# Fitting a helical minibinder to the loops of a DUF2237 protein

This site on a DUF2237 domain-containing protein poses a mixed chemical problem. It is built mostly from loops, where aliphatic and aromatic side chains lie among arginines and exposed backbone. A binder has to cover the greasy patches without stranding the polar groups beside them. All structures and outcomes here are computational predictions, and real binding may differ.

Target sequence: MNNRSEQLNFFNERLEVCSESPMTGYNRNGKCETNAIDLGSHLICATVTKRFLEYTKSMGNDLSTPRPNFRFPGLKDGDNWCLCVSRWVQAQKAGVAPPVVLRATNKKALPYLQNQGLGIEDLENNN

Starting binder, 64 residues: DEEIKKIIEYQKKHIKELIEEYKKKGLSEDELFVAVIKDASKKFPNQSYFVIEQIFLYIVGLDI

Predicted complex (target, then binder):
């Protein structure tokens, strides 16, 4: 069973690039790809907003401050980033989820969303 | 894959314990990272620093 040859978006197509500037992805290859050691499930390509960045920072997830030790440049409003599913869901439940780029979002996120009572429609309809 | 997940869970448990121990010493966030990664790398010499760092980030809840 070869699950590594190609990971797909919700359209059953090859994942599009989420961002190369800033360089995102668990593997820092610009795509929201995952593997067995990606504990955070960095699967949702989102266009981060000021509101989301402020909220997620208040919840212990500071994505605005650069962290060179982790090769993390800091994000600003309008940047795309491969978010951990749990952090996106946390923001969604608070009404501040950032918009999702579905063609760059890994469909492997679906089971995690379903476990939280969410589905594809919630990715499409996030405010 | 099942074997890999088992190894990661074992390492996660130990790294979580290291984080808790060093937090009791009042270390700054940067000092905590340095100390925990150093000790974890010695305990798990066959594990890459990248994976150890990612386990640390997961435990502290940073979506990096």
């Amino acid at each position: 069973m070869n699950n590594r040859s190609e990971q797909l978006n919700f359209f059953n197509e090859r994942l599009e690039v989420c961002s190369e500037s800033p360089m995102t992805g668990y593997n820092r290859n610009g795509k929201c790809e995952t593997n067995a050691i990606d504990l955070g499930s960095h699967l949702i390509c989102a266009t981060v907003t000021k509101r989301f960045l402020e909220y997620t920072k208040s919840m212990g997830n500071d994505l605005s401050t650069p962290r060179p030790n982790f090769r993390f440049p800091g994000l600003k409003d309008g940047d795309n980033w491969c978010l951990c599913v749990s952090r996106w869901v946390q923001a969604q439940k608070a009404g501040v989820a950032p918009p999702v780029v579905l063609r760059a979002t890994n469909k492997k996120a679906l089971p995690y969303l379903q476990n939280q009572g969410l589905g594809i429609e919630d990715l499409e309809n996030n405010n | 894959d099942e074997e890999i997940k088992k190894i990661i869970e074992y390492q996660k448990k130990h790294i979580k314990e290291l984080i808790e121990e060093y937090k009791k010493k009042g270390l700054s966030e940067d000092e905590l990272f340095v100390a925990v990664i150093k000790d974890a790398s010695k305990k798990f010499p066959n594990q890459s620093y990248f994976v150890i760092e990612q386990i640390f980030l997961y435990i502290v809840g940073l979506d990096i």

In the starting model, binder helix 1 lies against target I37 and L39, helix 2 meets target R67 and F70, and helix 3 covers target Y26, L39, G40 and F70. The binder's C-terminal tail runs past target N61, W81, C84 and R87. Each edit is made on the working design, meaning the best one so far.

## I55→V

Set against the starting design, I55→V is predicted to roughly match it. This helix 3 residue only grazes target L39, as either isoleucine or valine, so the missing methyl group probably buries little surface. I55 stays.

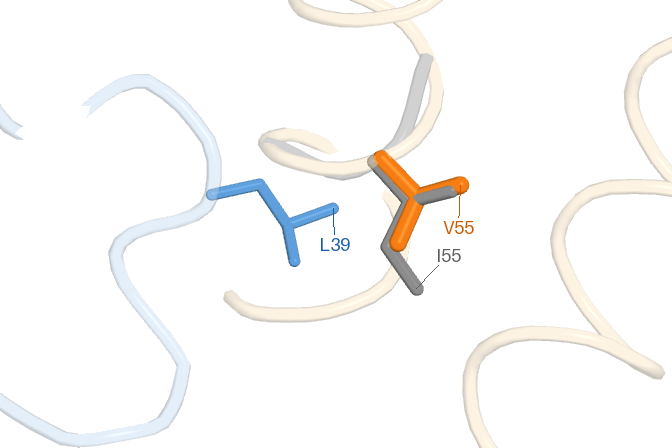
I55→V beside target L39, with the old side chain gray, the new one orange and the target blue. These views use one predicted model apiece and draw its polar contacts as dashes; some don't hold up in repeat predictions, and the text doesn't count them.

## D63→L

The predicted binding outcome for D63→L is a wash. In the tail, binder D63 makes backbone hydrogen bonds to target N61 and W81, rests against L83, C84 and R87, and hydrogen-bonds to the C84 backbone. Leucine keeps only the N61 bond and the packing on C84 and R87.

Nearby, binder L62 gains contact with target D62, and binder I64 trades target R67 for target L63, which may offset the losses. The aspartate stays.

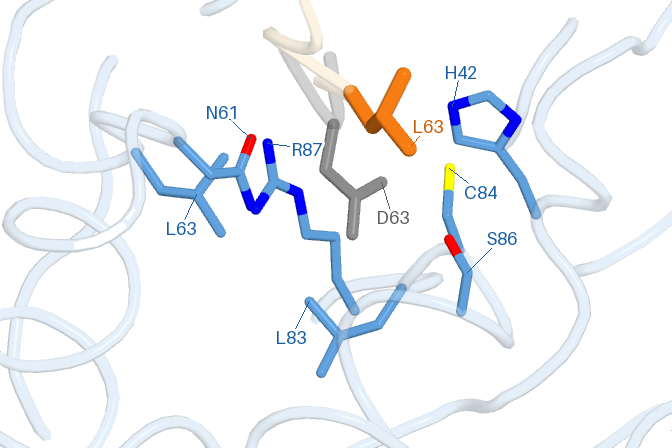
D63→L among target residues including N61, L83, C84 and R87.

## Y58→I

With Y58→I, the modelled interaction is undermined. The helix 3 tyrosine lies across target L39 and G40, whereas the isoleucine design cannot be placed reliably on the target. Glycine leaves its backbone exposed, and a flat ring plausibly covers that surface better than a short, branched chain.

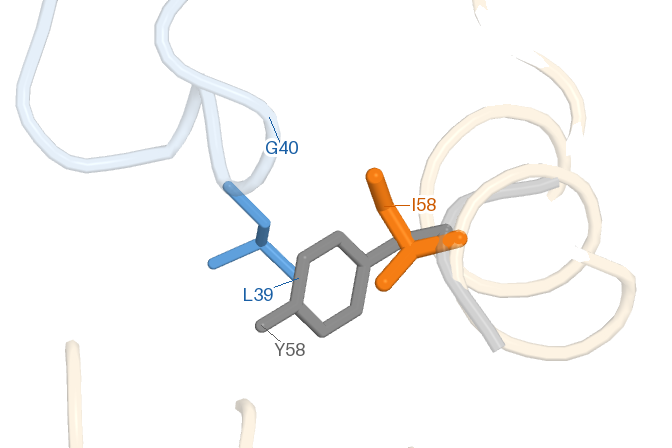
Y58→I with target L39 and G40.

## I64→Q

I64→Q against the working design is a predicted tie. The terminal isoleucine touches target R67 and F72. Glutamine keeps F72, meets target L63 and makes a backbone hydrogen bond to target R28.

Binder I4 also reaches target A36, but binder F56, G61 and L62 lose their contacts with target F70, R87 and N61, respectively. The exchanges appear to cancel, and I64 stays.

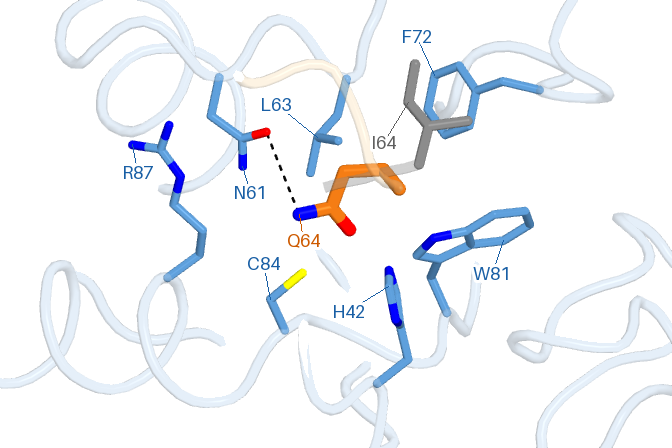
I64→Q with surrounding target residues, including H42, L63 and F72.

## K38→E

K38→E is predicted to outperform the working design. Neither residue holds a steady target contact from this helix 2 position, so the contacts do not explain the gain. A more negative binder might suit a site bearing several arginines, though that is conjecture. The edit is carried forward.

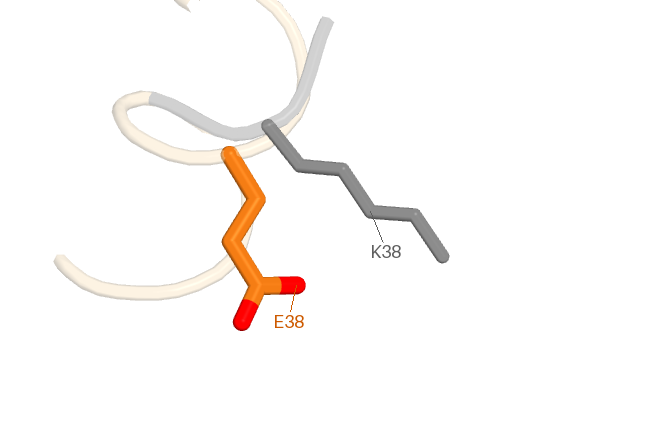
K38→E, with no target residue near enough to draw.

## Y58→L

For Y58→L, compared with the new working design, the computed outcome is a loss. The tyrosine's seat on target L39 and G40 gives way to a complex too uncertain to interpret. Leucine branches farther from the backbone than isoleucine, so their shared problem is more likely the missing phenol ring.

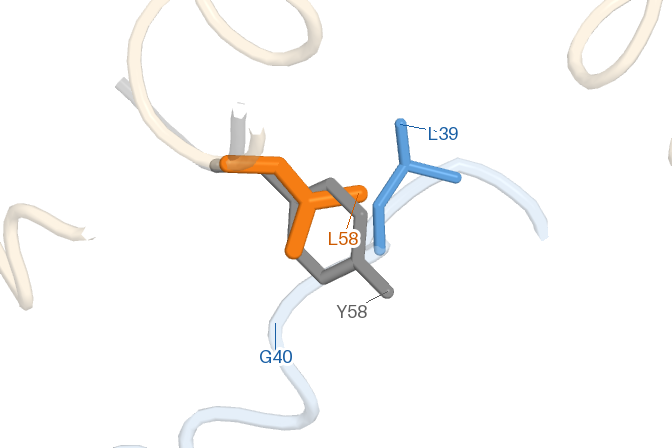
Y58→L next to target L39 and G40.

## I8→V

I8→V greatly reinforces the predicted interaction. Valine sits on target I37 and L39 just as the helix 1 isoleucine does. Elsewhere, binder V51 now meets target I37 and binder L62 meets target R67, while the backbone of binder I64 loses a hydrogen bond to target H42.

The smaller side chain may let the helices settle closer while still covering the hydrophobic patch. V8 joins E38 in the working design.

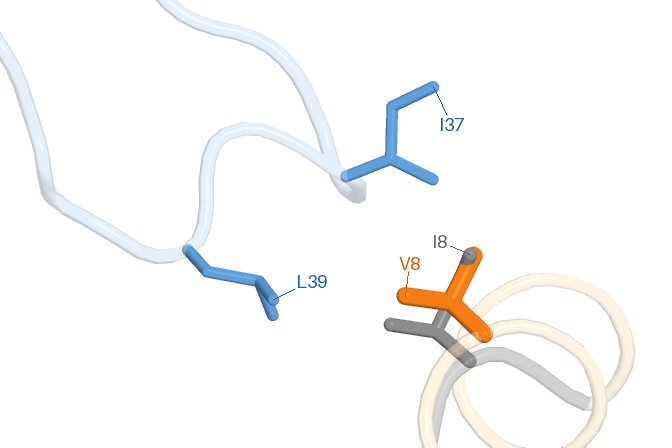
I8→V against target I37 and L39.

## G61→L

Between G61→L and the working design, the predicted advantage lies heavily with the working design. Binder G61, at the start of the tail, hydrogen-bonds through its backbone to target R87. With leucine, no dependable bound arrangement emerges. Glycine may permit a turn or a close approach that a bulky residue cannot.

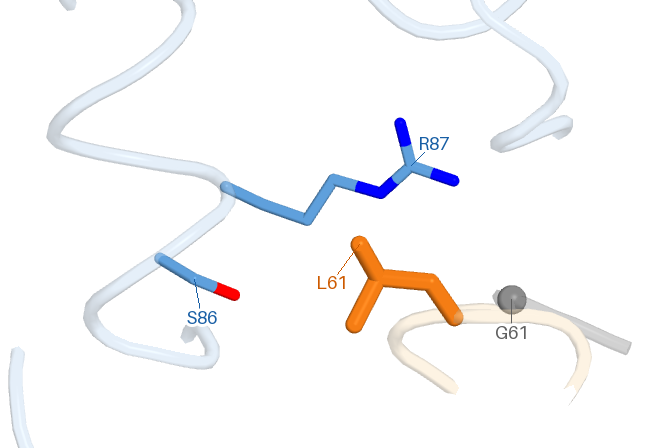
G61→L near target S86 and R87.

## Y58→L in the V8 background

Y58→L, now made alongside V8, is predicted to fall far short of the working design. Leucine retains target L39 but leaves G40, consistent with a ring being needed to span both.

The working design's salt bridge from binder E53 to target R71 also goes, as does binder L62's contact with target R67. New contacts at the binder's ends, D1 with target A36 and I64 with target R28 and F70, apparently do not compensate.

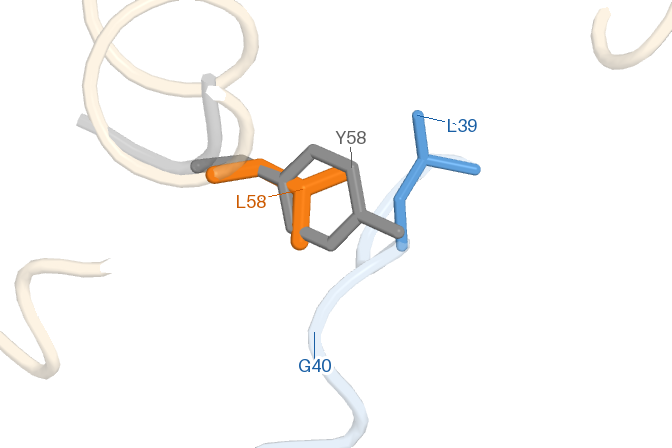
Y58→L shown with target L39 and G40.

## D63→T

The expected binding outcome for D63→T is a large loss. Threonine keeps the backbone bond to target N61, adds another hydrogen bond there, and still touches target C84 and R87. Binder I64 gains a backbone bond to target R28.

However, the hydrogen bonds to target W81 and C84 disappear, along with packing on target L63 and L83. A short, branched alcohol seems a poor geometric substitute for the carboxylate.

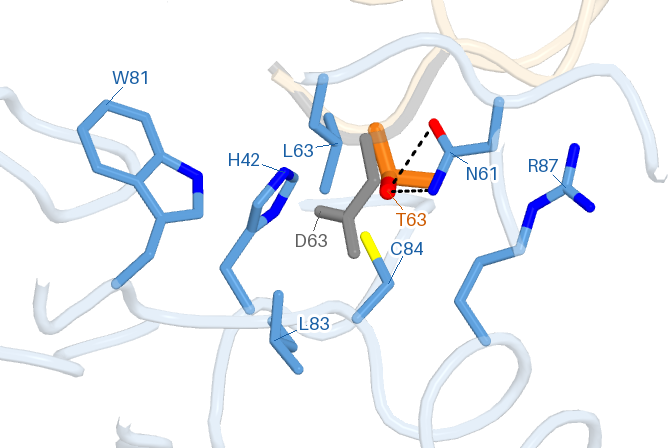
D63→T amid target residues including N61, W81, L83 and C84.

## V8→S

V8→S severely undermines the modelled interaction. Serine has no lasting hold on the target where valine covers target I37 and L39, and a small hydroxyl is presumably ill suited to that aliphatic surface.

Although binder I64 gains target F70, binder I37 loses it, binder L62 leaves target R67, and the salt bridge from binder E53 breaks. Trimming position 8 seems useful only while the residue stays hydrophobic and within reach.

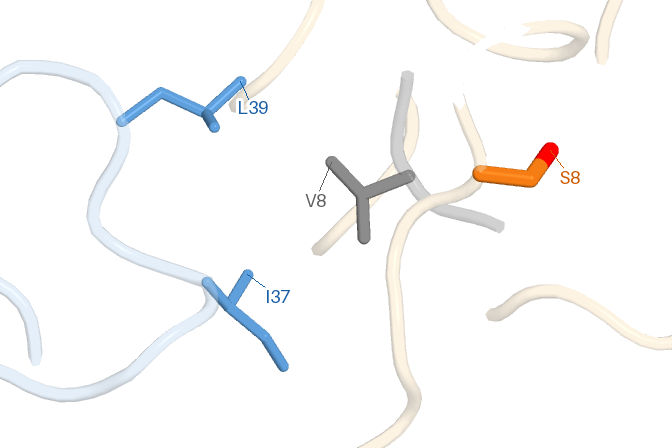
V8→S beside target I37 and L39.

## Y58→I in the V8 and E38 background

Y58→I versus the current working design gives the working design a large predicted advantage. Once again, replacing the ring that covers target L39 and G40 leaves the binder's placement unresolved. The intervening edits do not appear to make the tyrosine dispensable.

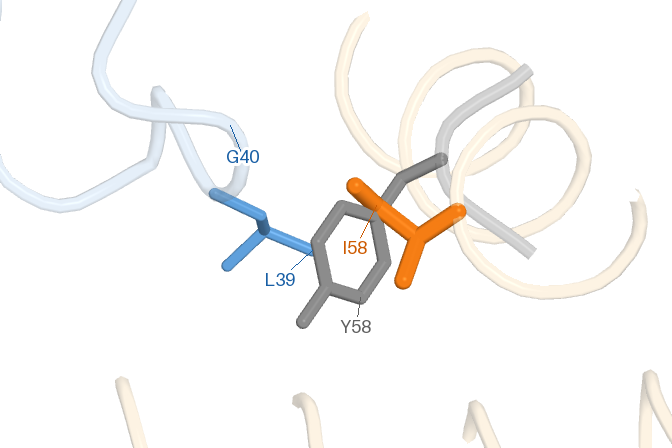
Y58→I alongside target L39 and G40.

## E53→D

E53→D is predicted to underperform the working design. From helix 3, glutamate leans on target F70 and forms a salt bridge with target R71. Aspartate keeps the F70 contact but loses the bridge. The charge is unchanged, so the likely issue is reach, aspartate being one methylene shorter.

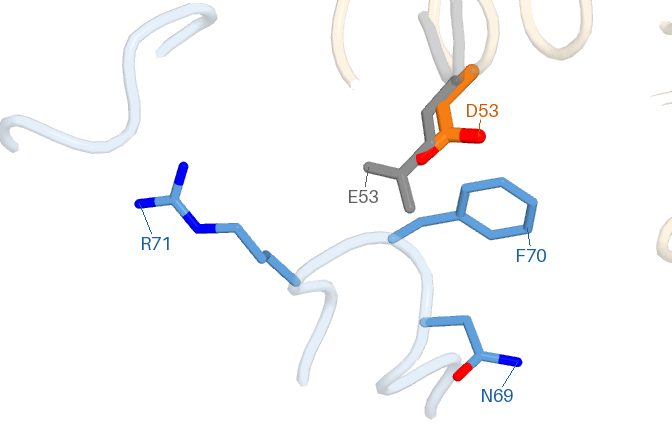
E53→D with target N69, F70 and R71.

## K5→Y

For K5→Y, the computed result is a loss in binding. The helix 1 lysine rests on target A36, probably through its flexible methylene chain. Tyrosine finds no stable partner, and binder I37 also loses target F70. The small alanine may offer too little surface to seat a rigid ring.

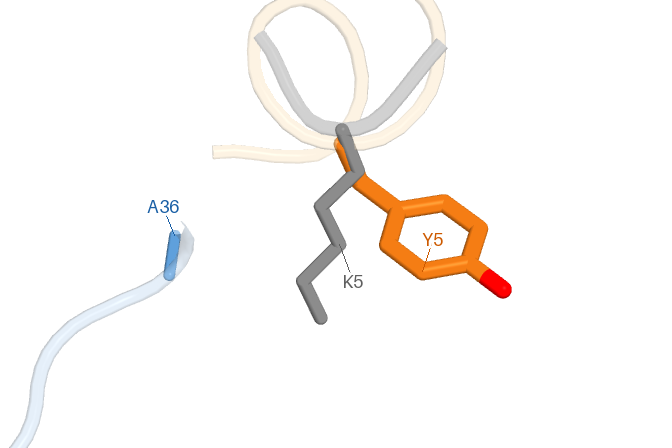
K5→Y near target A36.

## L62→S

With L62→S, the predicted interaction is much weakened. Leucine in the tail lies against target N61 and R67, while serine merely brushes N61. Binder D63 engages target N61 more fully, and binder I64 gains target F70 as binder I37 loses it. These adjustments seem unable to replace leucine's nonpolar packing.

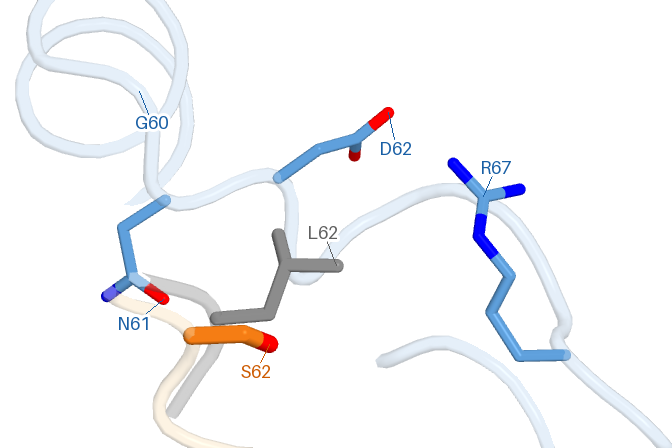
L62→S beside target G60, N61, D62 and R67.

## D63→W

Comparing D63→W with the working design, predicted binding strongly favors the working design. Tryptophan keeps the backbone bond to target N61 and touches C84 and R87, but forfeits the hydrogen bonds to target W81 and C84 and the packing on target L63 and L83. Peripheral contacts form with target A36, D62 and N69, while binder I37 leaves target F70.

Leucine gives up the same hydrogen bonds yet ties in the starting background, so their loss cannot be the whole explanation. Side-chain shape or the changed background may matter too.

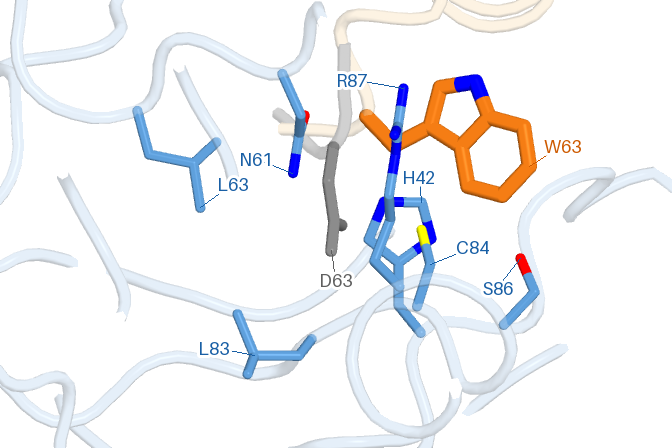
D63→W among target residues including N61, L83, C84 and R87.

## L62→F

L62→F is predicted to underperform the working design by a wide margin. Phenylalanine keeps target N61 and R67 and adds target G60. Binder D1, F33 and I64 gain contacts with target A36, N69 and H42, respectively, though binder I37 loses target F70.

The contacts do not readily explain so large a drop. Taken with serine, the result suggests that this position prefers leucine's size and shape.

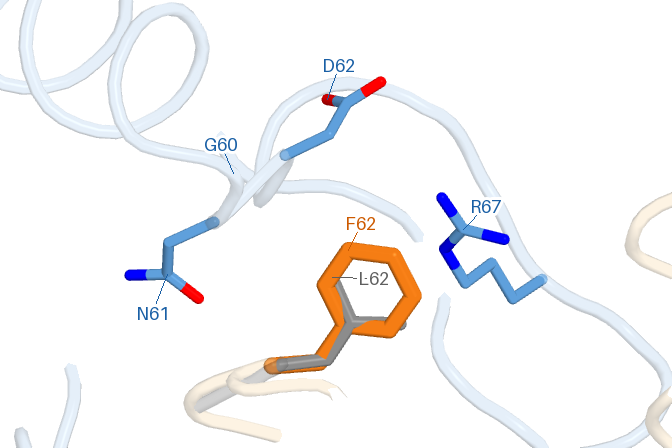
L62→F with target G60, N61, D62 and R67.

## E53→V

The modelled outcome for E53→V is a large loss. Valine still touches target F70 but cannot pair with target R71. Binder I37 and F56 also come off F70, and binder L62 off target R67. Both aspartate and valine lose the salt bridge, and this wider loosening may be why valine costs more.

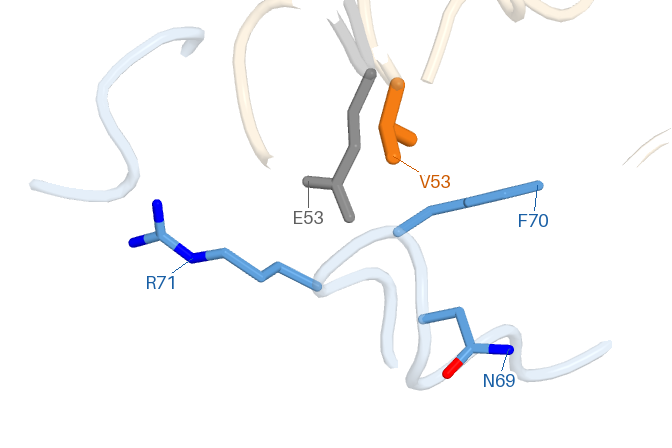
E53→V next to target N69, F70 and R71.

## I4→A

I4→A reinforces the predicted interaction. Either residue only skims target I37 from helix 1, so the contacts offer no clear reason. As with valine at binder position 8, less bulk near this patch may ease the helix's approach. The edit is kept.

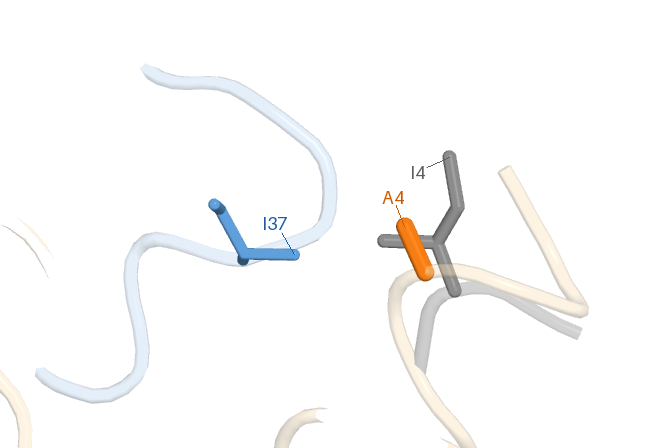
I4→A beside target I37.

## The design with I4→A, I8→V and K38→E

The best design overall carries these three edits. It is predicted to bind far better than the start, and its interface is modelled with confidence.

Final sequence: DEEAKKIVEYQKKHIKELIEEYKKKGLSEDELFVAVIEDASKKFPNQSYFVIEQIFLYIVGLDI

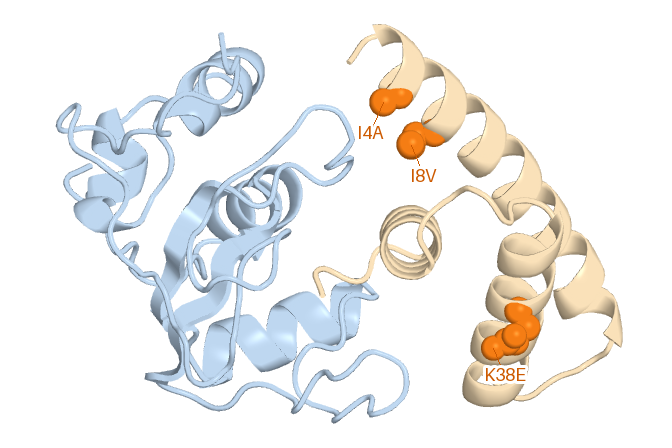
The whole final complex, with the target pale blue, the binder pale orange, and the side chains from I4→A, I8→V and K38→E as orange spheres.

## What this target wants from a binder

Along target A36 to G40, the predictions favor closely fitted nonpolar contact. Binder position 8 does best with valine, ahead of both isoleucine and serine, and position 58 prefers tyrosine to either aliphatic replacement. Alanine is favored over isoleucine at binder position 4, and lysine over tyrosine at position 5.

Target F70 is surrounded by binder F33, I37, F56 and L57, while binder E29 and E53 pair with target R67 and R71. Binder F50 and Q54 cover target Y26. Of these binder positions only 53 is varied, and it appears to need both the charge and the length of glutamate. Glutamate is also favored over lysine at binder position 38, despite having no steady target contact.

In the binder's tail, the predictions favor G61 with its backbone bond to target R87, L62 against target N61, and D63 bonded to target N61, W81 and C84. Binder positions 55 and 64 look more permissive, as does leucine at 63, at least in the starting background. The changes to avoid are removing the ring at 58, making 8 polar, shortening or neutralizing 53, adding bulk at 61, resizing 62, and putting threonine or tryptophan at 63.